# Nanobody variants against a DUF2007 domain-containing protein

The target was a DUF2007 domain-containing protein from Bacteroidota, possibly a single domain of it.

Target sequence: MSETTRIYTGPTLIAKGLVARLNEIGISPIERNDHDSSLKAGFTMSIANQTMIFIRKDEMEKAKSTIDEFLVEIGE

Starting nanobody (VHH): QLQLVESGGGLVQAGGSMRLSCAASGSIRNYLMGWHRQAPGKQRELVAAIFDDFTYYDDSVKGRFTISRDNTKNTVYLQMNSLKVEDTAVYYCARLSGSLNYVLYWGQGTQVTVSS

The site was largely helical, with hydrophobic target residues L13, I14, I47, F70 and I74 alongside charged K16, R21, E73 and E76. All structures and outcomes were computed, not measured in an assay.

Each design was made from, and compared with, the best so far, called the incumbent. Residues belong to the binder unless marked as the target's, and numbering is sequential rather than by an antibody scheme.

## 1. L32I

L32I altered a CDR1 leucine that lay against target P11, L13, I14 and I47. This design was predicted to bind far more weakly than the starting nanobody. It had no reliable pose; branching nearer the backbone may have fitted poorly in this background.

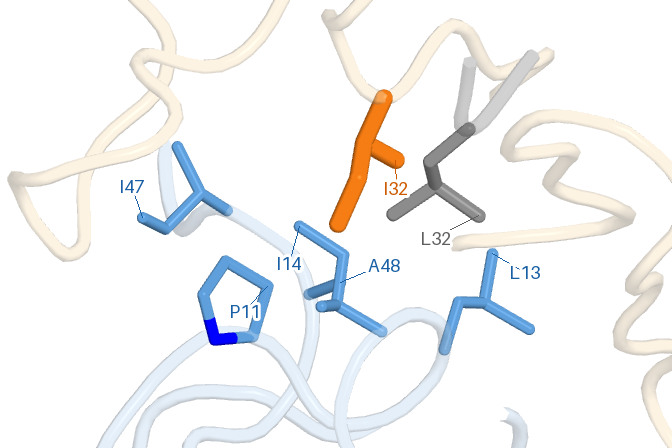
L32I, with the old side chain gray, the new one orange, and target P11, L13, I14 and I47 blue. The close-ups each come from a single predicted structure, whose polar contacts are dashed; the discussion ignores those that don't recur across predictions.

## 2. Y56W

Y56W enlarged a CDR2 ring resting on target L13. Carrying it, the binder was expected to be about as strong as the incumbent, which stayed. Tryptophan kept the same contact, suggesting that either ring could cover it.

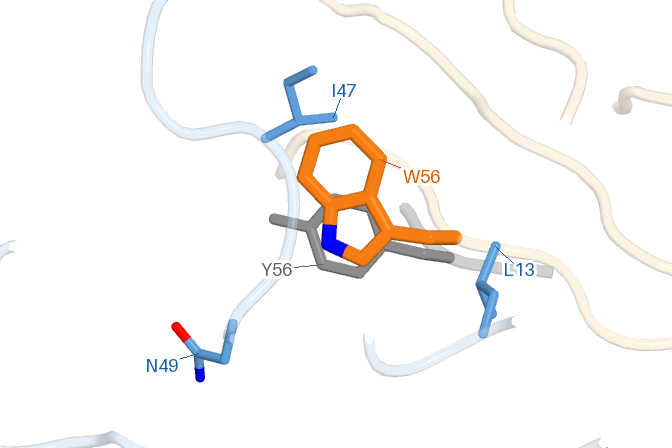
Y56W with target L13, I47 and N49.

## 3. L32V+S99H

L32V shortened the CDR1 leucine on the hydrophobic patch, and S99H replaced a CDR3 serine hydrogen-bonded to target E76. As a result, predicted affinity decreased. The binder could not be placed confidently, so contacts offered no explanation.

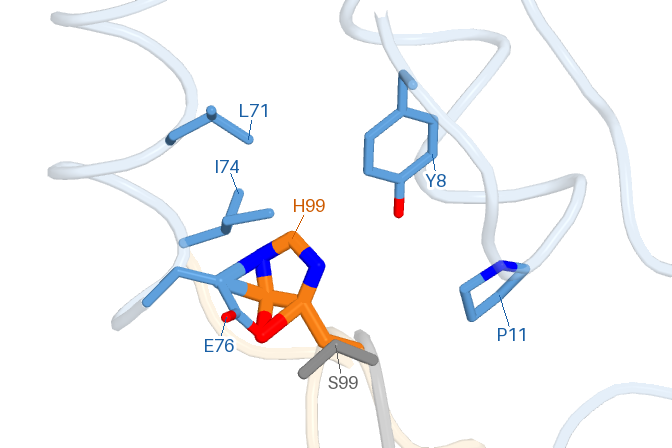
S99H with target Y8, P11, I74 and E76.

## 4. I50V

I50V trimmed a CDR2 residue that grazed target L13. This design was predicted to bind about as strongly as the incumbent and was not kept. Valine remained peripheral, while S99 lost its contacts with target E76, which therefore seemed dispensable.

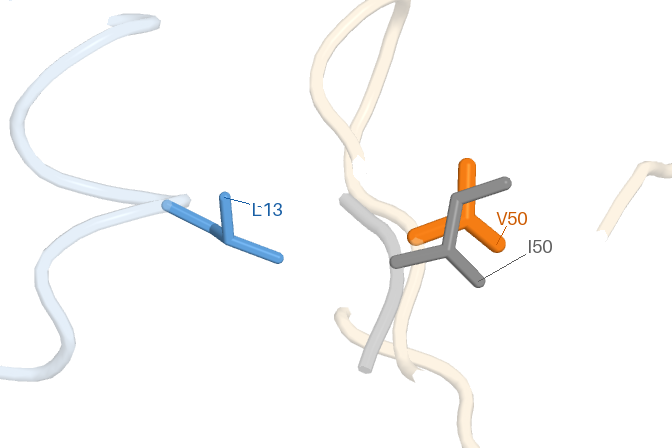
I50V with target L13.

## 5. F51V

F51V removed a CDR2 ring nestled against target L13, I14, F70 and I74. With valine, the binder was expected to be far weaker than the incumbent. No dependable pose emerged; valine was probably too small to span these hydrophobic side chains.

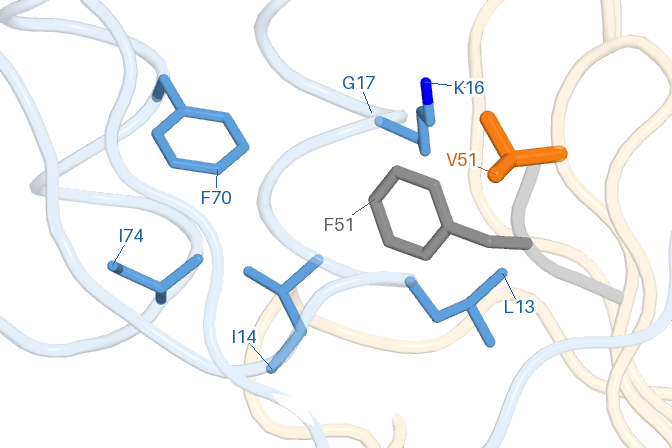
F51V with target L13, I14, F70 and I74.

## 6. A49V+D52A

In CDR2, A49V enlarged a residue that brushed target L13, and D52A removed a carboxylate with no steady target partner. Computed affinity fell. The pose was uncertain, and the sparse original contacts did not explain the loss.

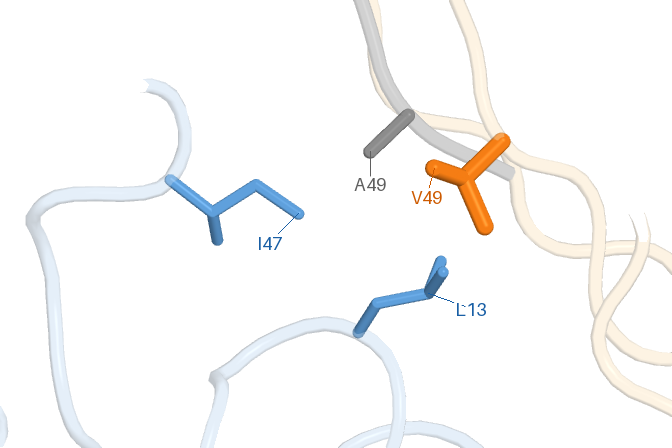
A49V with target L13 and I47.

## 7. T55M+Y102Q

T55M changed a CDR2 residue skimming target L13, and Y102Q removed a CDR3 ring lying on target T44. This design was predicted to bind about as well as the starting nanobody, still the incumbent. M55 stayed marginal, Q102 found no lasting partner, and S99 loosened from target E76. The lost contacts apparently contributed little.

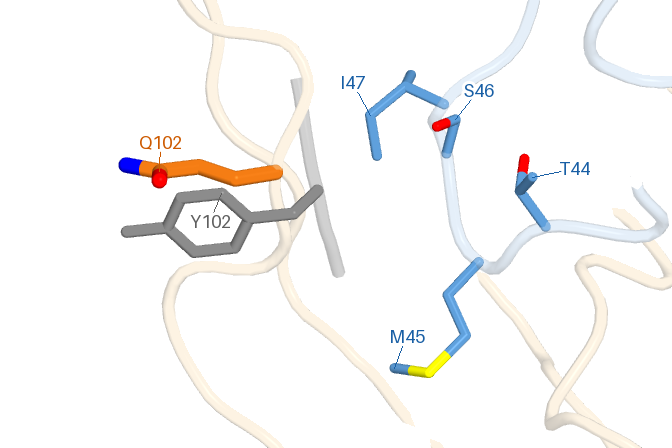
Y102Q with target T44, M45, S46 and I47.

## 8. Y31K+Y56W

Y31K replaced a CDR1 tyrosine lacking steady target contact, and Y56W again enlarged the ring on target L13. Carrying both, the binder was expected to be stronger and became the incumbent.

K31 hydrogen-bonded to the backbone of target E73, and W56 stayed on target L13. Target R21 gained a hydrogen bond with N30 and a salt bridge with D52. F51 reached target G17, while S99 stopped packing against target E76. Since Y56W alone had been neutral, lysine probably drove the gain, perhaps with help from W56; its positive charge may have suited this acidic edge.

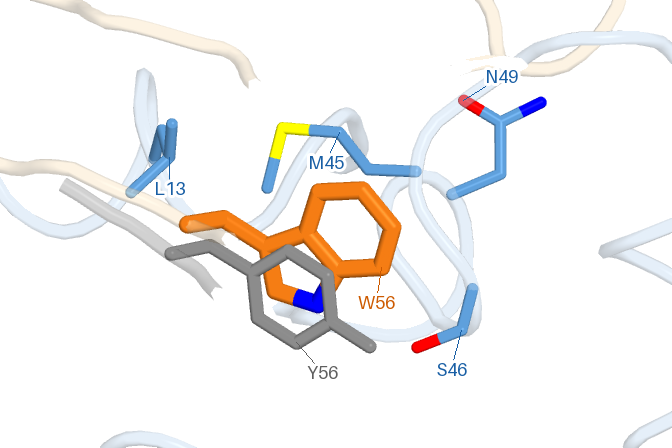
Y56W with target L13, M45, S46 and N49.

## 9. L100Y

L100Y put a ring at a CDR3 position with no consistent target contact. Predicted affinity held, and the incumbent stayed. Tyrosine found no partner either, which likely explained the lack of effect.

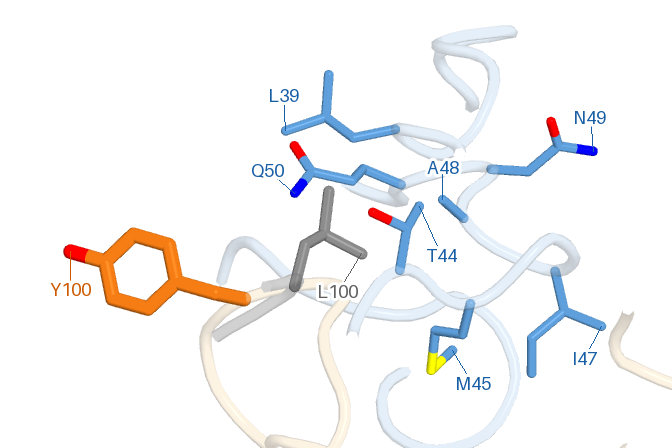
L100Y with target L39, T44, M45 and I47.

## 10. I50Y+F51Y

I50Y added bulk beside target L13, and F51Y added a hydroxyl to the ring on target L13, I14, G17, F70 and I74. This design was predicted to bind more weakly than the incumbent. Y50 remained peripheral, Y51 lost target G17, and the N30 and D52 bonds to target R21 disappeared. Losing those bonds may have been costly, but neither mutation was isolated.

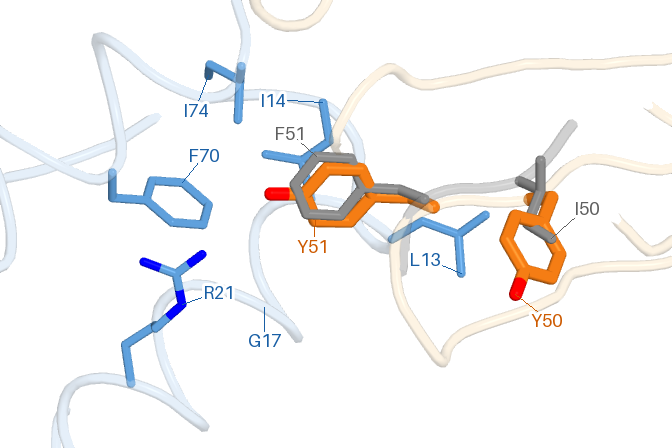
I50Y+F51Y with target L13, I14, G17, R21 and F70.

## 11. L32I

L32I was tried again, with leucine now touching target P11, L13 and I14. Carrying it, the binder was expected to be stronger and became the incumbent. The pose shifted: I32 touched only target I14, and L100 settled on target P11. The contrast with design 1 suggested that Y31K+Y56W had allowed an arrangement in which isoleucine fitted. A mutation's effect can reverse with its background.

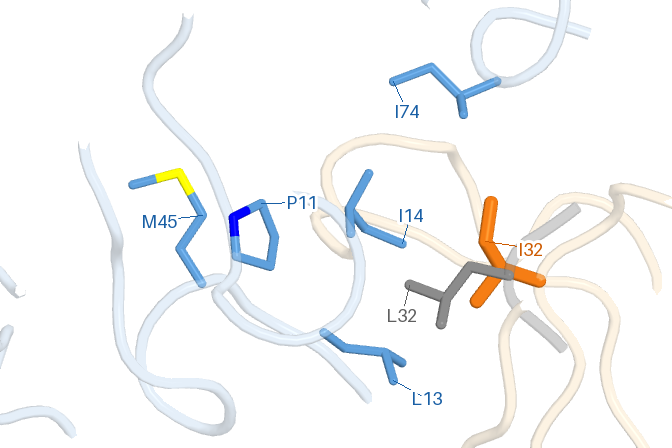
L32I with target P11, L13, I14 and I74.

## 12. L100V+N101S

In CDR3, L100V shortened the residue on target P11, and N101S changed one that grazed target T44 and M45. As a result, modelled affinity decreased. In a shifted pose, V100 touched target P11, I14 and I47, W56 met target S46, and S101 had no steady partner. The added packing did not explain the decline.

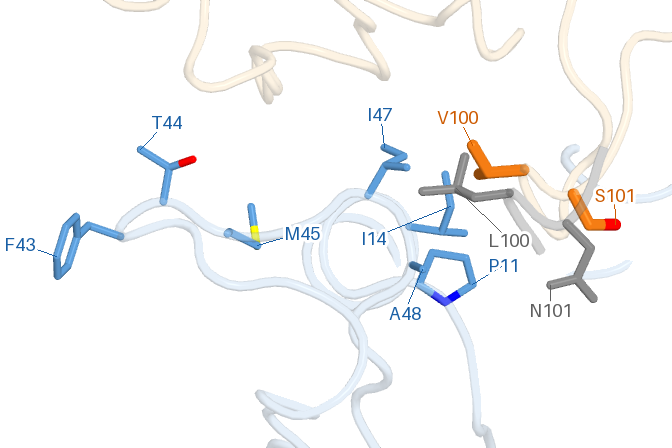
L100V+N101S with target P11, I14, T44, M45 and I47.

## 13. F51Y+Y102E

F51Y added a hydroxyl to the ring on the hydrophobic patch, and Y102E made a now disengaged CDR3 position acidic. This design was predicted to bind more strongly than the incumbent and replaced it.

The pose shifted. Y51 lost target I74 but kept target L13, I14, G17 and F70, and hydrogen-bonded to target R21 and E73. L100 gained target L13, while D52 came near the like-charged target E73. E102 made no steady contact. The hydroxyl plausibly helped by reaching the patch's polar rim, but it was not tested alone, and design 10 suggested that context mattered.

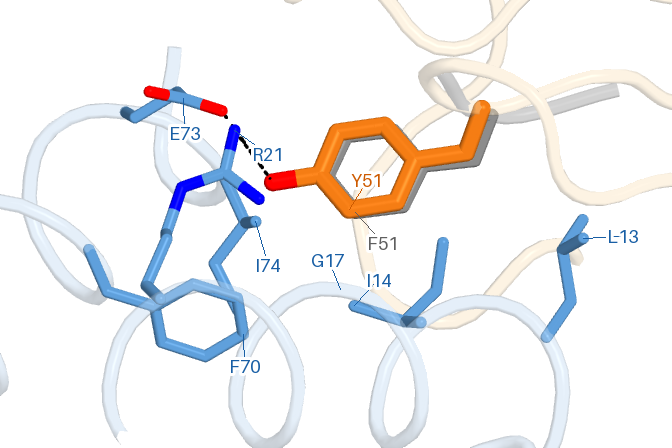
F51Y with target L13, I14, R21, F70 and E73.

## 14. Y51F+W56Y

Y51F removed the hydroxyl bonded to target R21 and E73. W56Y shrank a ring that now lay on target S46 and I47 and hydrogen-bonded to the former's backbone. With both reversions, the binder was expected to be weaker than the incumbent. F51 regained target I74, and Y56 bonded to the backbone of target I47. The lost Y51 bonds, the lost W56 packing, or both could have been responsible.

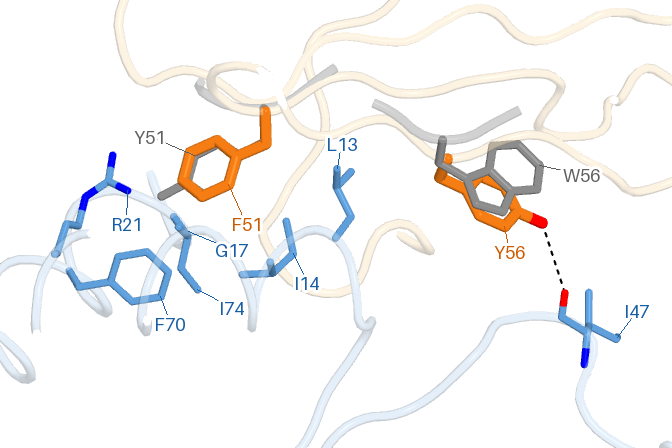
Y51F+W56Y with target L13, R21, I47, F70 and I74.

## 15. I32T+R95S

I32T made the residue on target I14 more polar, and R95S removed a CDR3 arginine hydrogen-bonded to the backbone of target E76. Predicted affinity dropped sharply, and no reliable pose emerged. Threonine may have packed poorly, or serine may have been too short to keep the bond.

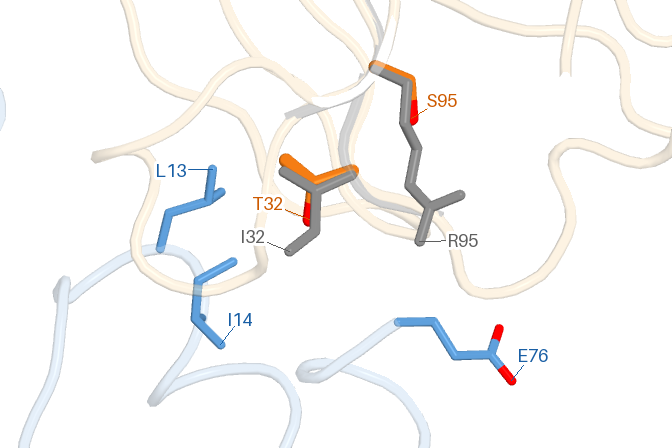
I32T+R95S laid onto the earlier design's pose, with target L13, I14 and E76.

## 16. Y51A

Y51A removed the ring that covered the hydrophobic patch and bonded to target R21 and E73. This design was predicted to bind far more weakly than the incumbent. Its placement was uncertain, as with F51V, suggesting that this position needed a large ring.

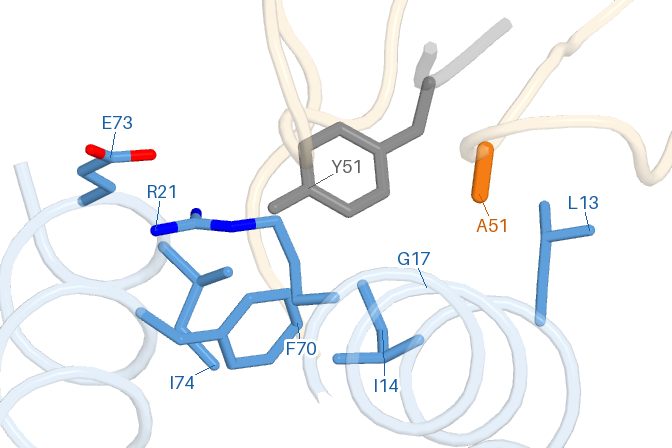
Y51A with target L13, I14, R21, F70 and E73.

## 17. F54Y+S99L

F54Y added a hydroxyl to a CDR2 ring on target K16, G17 and A20, and S99L enlarged a residue brushing target P11. Carrying both, the binder was expected to be far weaker than the incumbent.

Y54 lay on target L13 and K16, L99 stayed marginal, and Y51 lost target G17. Elsewhere, N30 bonded to target E73, D52 moved away from that glutamate, and I32 reached target I74. Poorer packing around target G17 may have outweighed these gains, though neither mutation was isolated.

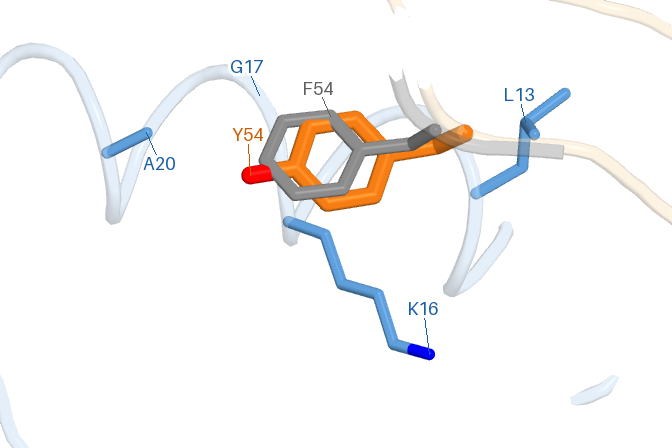
F54Y with target L13, K16, G17 and A20.

## The final design and what the target favored

Design 13 was the best overall. It carried Y31K+L32I+F51Y+Y56W+Y102E and was predicted to bind far more strongly than the start, with moderate confidence in the modelled interface.

Final sequence: QLQLVESGGGLVQAGGSMRLSCAASGSIRNKIMGWHRQAPGKQRELVAAIYDDFTWYDDSVKGRFTISRDNTKNTVYLQMNSLKVEDTAVYYCARLSGSLNEVLYWGQGTQVTVSS

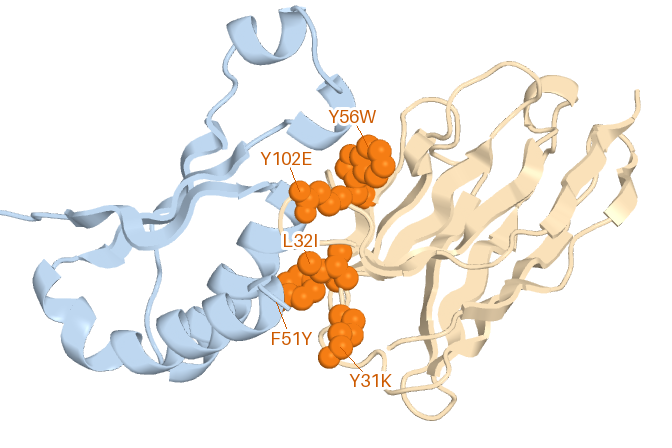
The final complex, with the target pale blue, the binder pale orange, and side chains differing from the start as orange spheres.

The predictions favored an aromatic CDR2. Position 51 needed a ring over target L13, I14, G17 and F70, and in the best design a tyrosine also reached target R21 and E73. F54 covered target K16, G17 and A20, and W56 met target S46 and I47. Aliphatic I32 and L100 completed the packing, with isoleucine favored only after Y31K+Y56W.

At the rim, the favored design paired opposite charges, K31 with target E76 and D52 with target R21, while R95 bonded to the target's backbone. Positions 55 and 102 appeared tolerant. The predictions argued against small residues at 51 and, on the weaker evidence of paired mutations, against valine or threonine at 32, added bulk at 49 or 50, a hydroxyl at 54, and shortening D52 or R95.